Student: Which surface of the target, an Ead/Ea22-like family protein, does this nanobody cover?

The target sequence: MSTTNFLDSLDYEQLKFCRDECEARIRAIKEEEKKVAWAVTDRGINFGWFRTEDYPKAVECLAAAAAERWADADKENPGTRYELNIAIEGERLPLSEYNALFADGQWG

The starting nanobody: QLQLVESGGGLVQAGGSMRLSCAASGTRGLFTMGWHRQAPGKQRELVAKIIIKVTFYDDSVKGRFTISRDNTKNTVYLQMNSLKVEDTAVYYCAARDTSGLYLQYWGQGTQVTVSS

Tutor: The site spans a set of strands, the neighbouring helices and the target's C-terminal tail. All structures and outcomes here are computed, not measured. Residues are numbered sequentially along each chain, not by an antibody scheme.

Student: What does Q104D, in the binder's CDR3, do?

Tutor: The starting design cannot be placed reliably, so Q104 has no assignable contacts. With the mutation, computed binding goes up sharply, and this mutant becomes the current lead. D104 hydrogen-bonds to the target's W107 and rests against it. A short hydrogen-bond acceptor may help settle the binder on the tail.

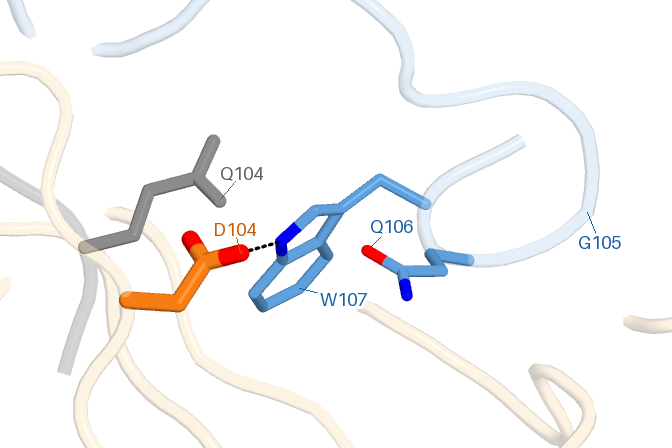
Q104D, with the old side chain in gray, the new in orange, and target residues G105, Q106 and W107 in blue. Each close-up shows one of several predicted models, with close polar atoms joined by dashes; the text goes by what most predictions agree on, which may be fewer bonds.

Student: And G29K, in CDR1?

Tutor: G29 has no consistent contact with the target. The mutant ranks higher and takes over as the current lead. K29 forms a salt bridge with the target's D72, so the gain probably comes from bringing a positive charge to an acidic stretch of helix.

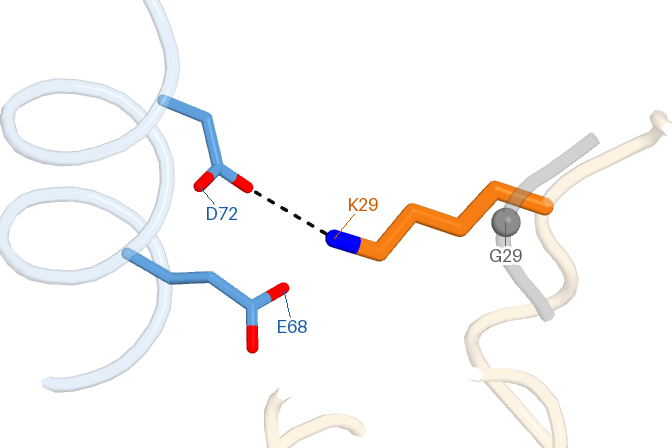
G29K beside target residues E68 and D72.

Student: What about I51L, in CDR2?

Tutor: I51 lies against the target's F50. Computed binding goes down steeply, so isoleucine stays. No reliable binding arrangement emerges. Leucine is the same size but branches farther from the backbone, which suggests that shape matters here.

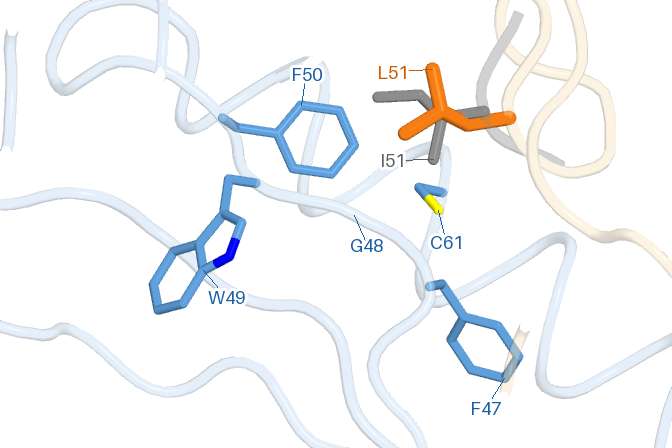
I51L with target residues F47, G48, W49, F50 and C61.

Student: How does T98Q, in CDR3, fare?

Tutor: T98 sits against the target's N46 and hydrogen-bonds to its backbone. The mutant ranks lower and is set aside. Q98 only grazes target I45 and N46. Binder I51 gains contact with target G48, but binder A94 loses its packing against target W107, and hydrogen bonds from binder R96 and D104 disappear. Glutamine may be too long to sit so near the strand.

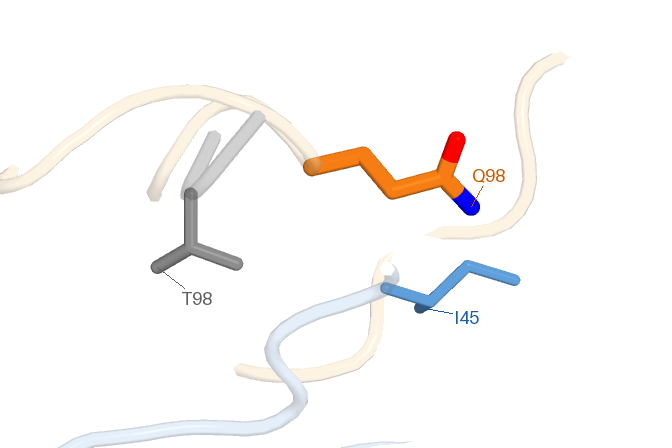
T98Q near target I45, with the old binder laid onto the new pose.

Student: What happens with V54Y, in CDR2?

Tutor: V54 nestles against K57, E60 and C61 on a target helix. This mutant ranks far lower than the current lead and cannot be placed with confidence. A tyrosine ring is plausibly too bulky for that space.

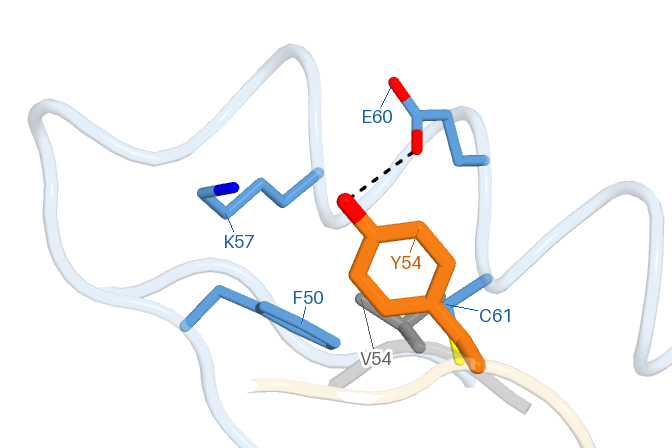
V54Y with target residues F50, K57, E60 and C61.

Student: Suppose the binder takes T32I, S99L and L101R together?

Tutor: T32, in CDR1, hydrogen-bonds to the backbone of target F47 and touches target W107, while S99 and L101, in CDR3, have no lasting contacts. Computed binding goes down a long way, and the set is dropped. I32 touches both partners but cannot make threonine's hydrogen bond, and L99 stays unengaged. R101 forms a salt bridge with target E91 and meets target W49 and L101. Binder R96 and T98 lose hydrogen bonds to the target backbone. Those lost bonds may be the cost, but this mutant cannot single out a mutation.

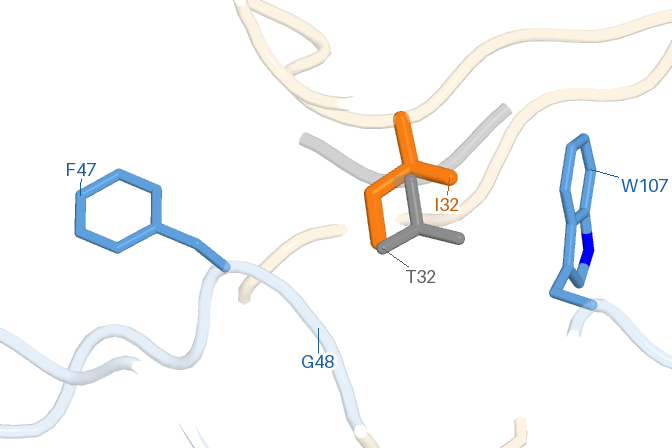
T32I with target residues F47, G48 and W107.

Student: And L101R alone?

Tutor: In the current lead, the binder's L101 still has no steady partner. The mutant ranks higher, and R101 is carried forward. It pairs with the target's E91 and leans on the target's own L101, so the salt bridge is a likely source of the gain. The preceding loss therefore points to T32I, S99L or the combination.

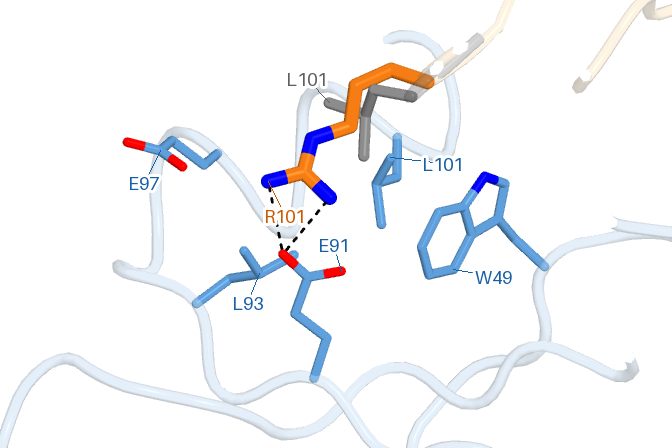
Binder L101R with target residues W49, E91, L93, E97 and L101.

Student: What does I51W do?

Tutor: Binder I51 now contacts target G48 and F50. With tryptophan, computed binding goes down heavily, and the current lead stands. There is no dependable pose to inspect. Taken with I51L, this suggests a close fit to isoleucine that hydrophobicity alone cannot replace.

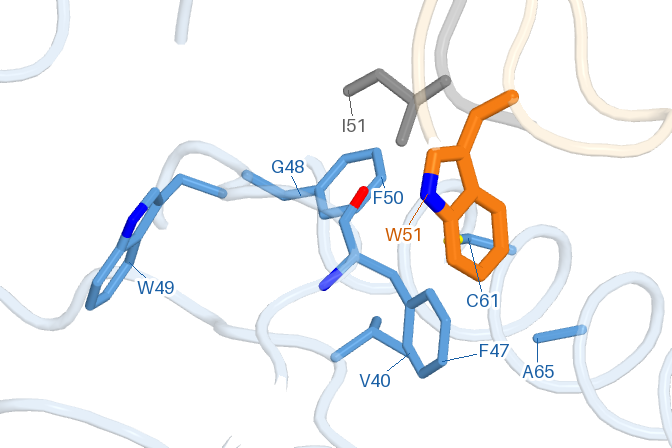
I51W among target residues including F47, G48, F50 and C61.

Student: How about F31Y, I52V and R101K together?

Tutor: F31, in CDR1, rests on target I45 and F47. I52, in CDR2, fits against target F47, C61, A64 and A65, and R101 engages target E91 and L101. Computed binding goes up, and all three mutations enter the current lead. Y31 and V52 keep the same partners. K101 retains the salt bridge, lies against target W49 and makes a backbone hydrogen bond to target W107. The fit may be closer, though no single mutation can take the credit from this comparison.

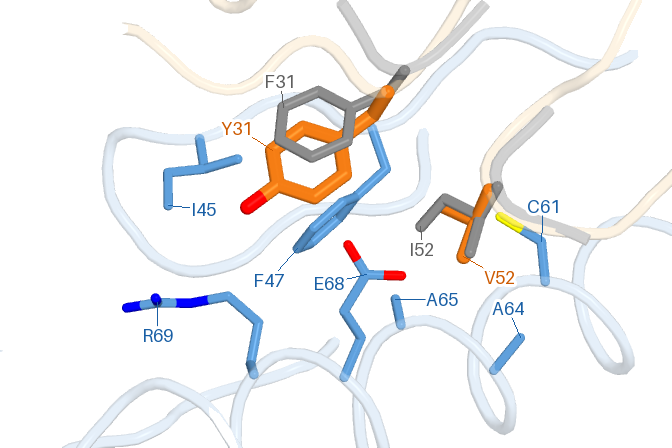
I52V and F31Y with target residues including I45, F47, C61, A64 and A65.

Student: What about L103T, in CDR3?

Tutor: L103 contacts target Q106 and W107, with a backbone hydrogen bond to Q106. The ranking is about the same, so the current lead keeps leucine. T103 has no persistent contact, and binder T32 loses touch with target W107. Those contacts seem to contribute little.

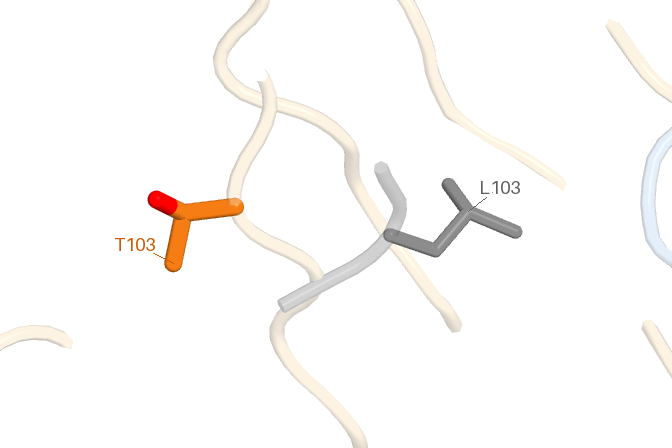
L103T, with the old binder laid onto the new pose and no target residue near enough to draw.

Student: And V54L?

Tutor: Binder V54 still sits against target K57, E60 and C61. The mutant ranks lower, so valine remains. L54 keeps those partners and also reaches target F50, so touching more does not guarantee a gain. As with tyrosine, though less severely, the extra bulk may crowd the helix.

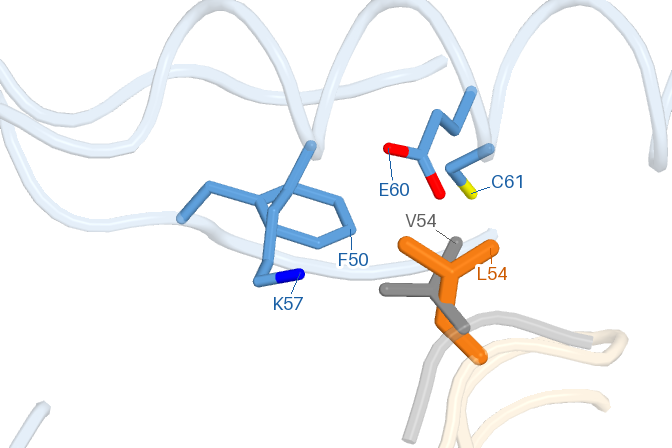
V54L beside target residues F50, K57, E60 and C61.

Student: What if V52I puts the isoleucine back?

Tutor: V52 occupies the patch formed by target F47, C61, A64 and A65. Computed binding goes down, and V52 is retained. I52 has the same partners, so the contacts do not explain the loss, though its extra carbon may make a tight spot tighter. This reversal does isolate valine as the favored residue in the current lead.

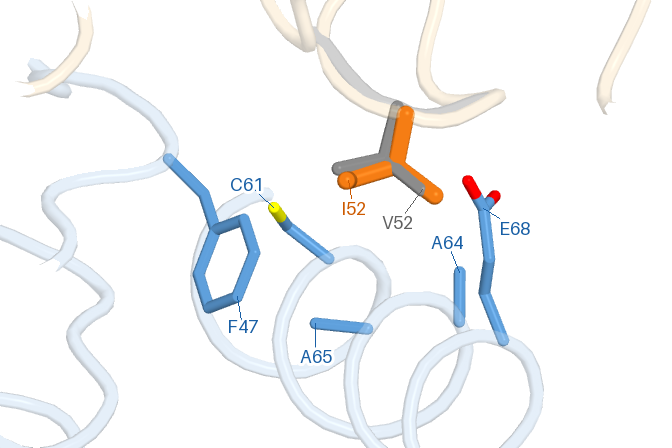
V52I with target residues F47, C61, A64, A65 and E68.

Student: How does T32S compare?

Tutor: Binder T32 bonds to the backbone of target F47 and touches target W107. Computed binding is essentially unchanged, and threonine stays. S32 merely brushes F47, while binder H36, K49 and R96 lose interactions with the target's tail. Since this is tolerated, losing threonine's hydrogen bond probably cannot by itself explain the mutant containing T32I.

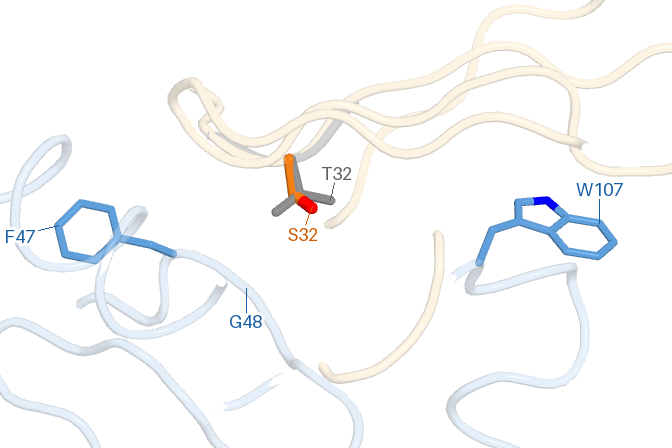
T32S beside target residues F47, G48 and W107.

Student: What comes of combining K53R, V54T and Y102F?

Tutor: In CDR2, K53 touches target A64, and V54 touches target K57, E60 and C61. In CDR3, Y102 lies on target A100, L101 and Q106. The mutant ranks about level with the current lead and is not adopted. R53 keeps A64, T54 keeps only K57, and F102 lets go of Q106, while binder I51 gains target C61. Threonine's similarity to valine in size may make it acceptable, although opposing effects could be cancelling.

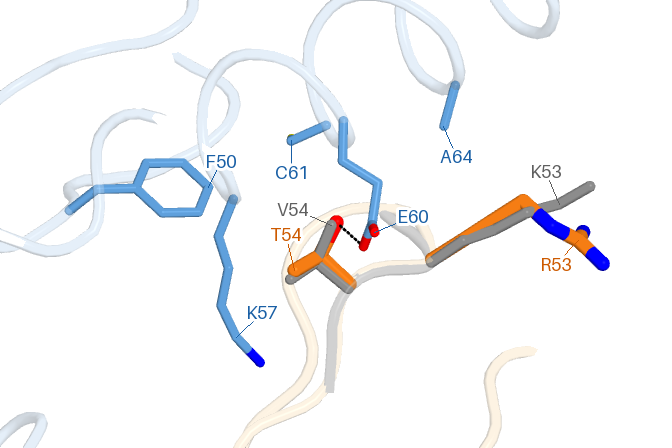
V54T and K53R with target residues F50, K57, E60, C61 and A64.

Student: And L103Q?

Tutor: Binder L103 lies along target Q106 and W107, with its backbone bond to Q106. Computed binding holds roughly steady, leaving the current lead in place. Q103 has no regular partner, but binder H36 gains contact with target W107, and binder K101 and Y102 gain hydrogen bonds to target W49 and A100, respectively. As with L103T, the leucine appears dispensable.

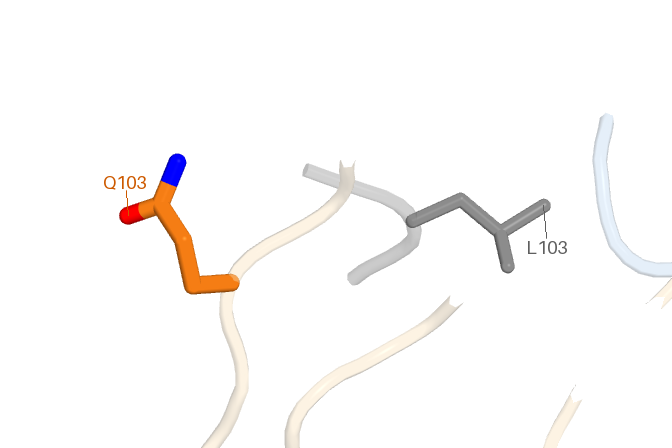
L103Q, with the old binder laid onto the new pose and no target residue within drawing range.

Student: What does R96S, in CDR3, do?

Tutor: R96 hydrogen-bonds to target N46 and to the backbone of N46 and F47, and it presses against N46 and W107. The mutant ranks far lower, so arginine is kept. S96 retains only the W107 contact. Serine is presumably too short to link the target's strand and tail as arginine does.

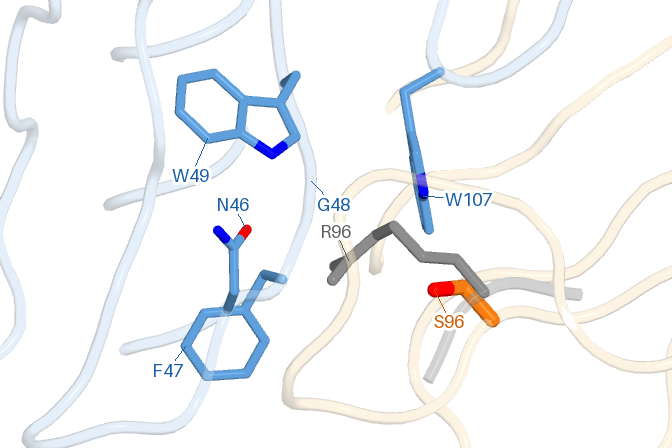
R96S with target residues N46, F47, G48, W49 and W107.

Student: What about V54E, K101Y and L103H together?

Tutor: Binder V54 meets target K57, E60 and C61; K101 engages target W49, E91 and W107; and L103 lies on target Q106 and W107. Computed binding goes down greatly, and none of the mutations is kept. The mutant has no trustworthy pose. Glutamate near target E60 could be repelled, and tyrosine cannot form the E91 salt bridge, but the effects cannot be separated.

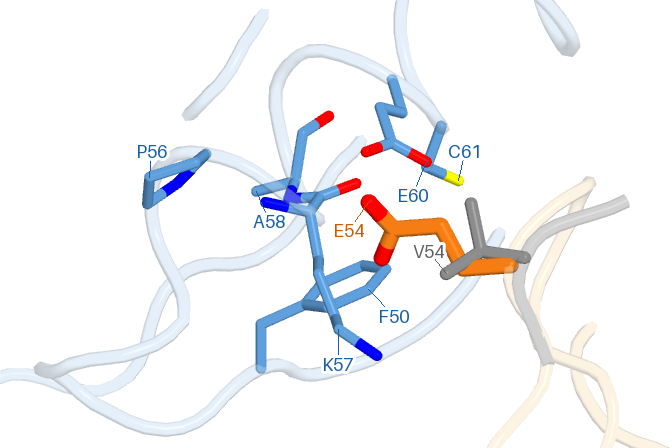
V54E, with the mutant laid onto the earlier design's pose, near target residues including F50, K57, E60 and C61.

Student: Which design ranks highest overall?

Tutor: The one carrying G29K, F31Y, I52V, L101K and Q104D. It ranks far higher than the start, and its interface is predicted with confidence.

Its sequence: QLQLVESGGGLVQAGGSMRLSCAASGTRKLYTMGWHRQAPGKQRELVAKIIVKVTFYDDSVKGRFTISRDNTKNTVYLQMNSLKVEDTAVYYCAARDTSGKYLDYWGQGTQVTVSS

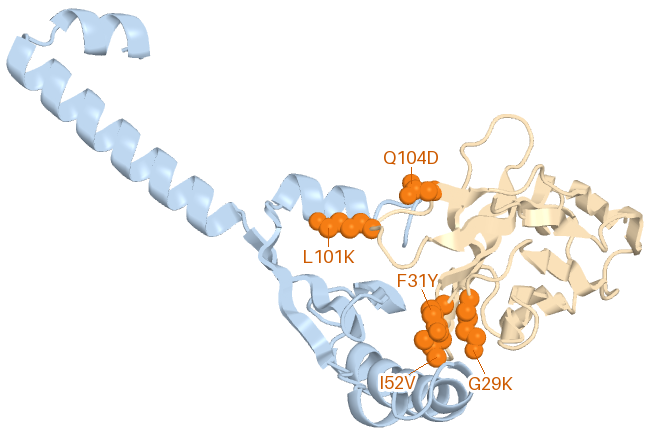
The whole final complex, with the target in pale blue, the binder in pale orange and side chains that differ from the start as orange spheres.

Student: So what does this target want from a binder?

Tutor: The predictions favor compact, closely fitting CDR2 side chains against the target's F47, F50 and adjacent helix: isoleucine at 51 and valine at 52 and 54. Along the target strand from I45 to F47, they favor binder R96 and T98 for hydrogen bonding, with an aromatic ring at 31 alongside. They also favor positive charges at binder 29, facing target E68 and D72, and at binder 101, facing target E91.

Aspartate at binder 104 brings a large predicted gain, although its contact with target W107 is not evident in the final interface, where binder residues including H36, L46 and K49 hold the tail. Binder position 103 is tolerant, and 32 accepts serine. The predictions argue against reshaping I51, enlarging 52 or 54, putting glutamine at 98 or cutting R96 back to serine.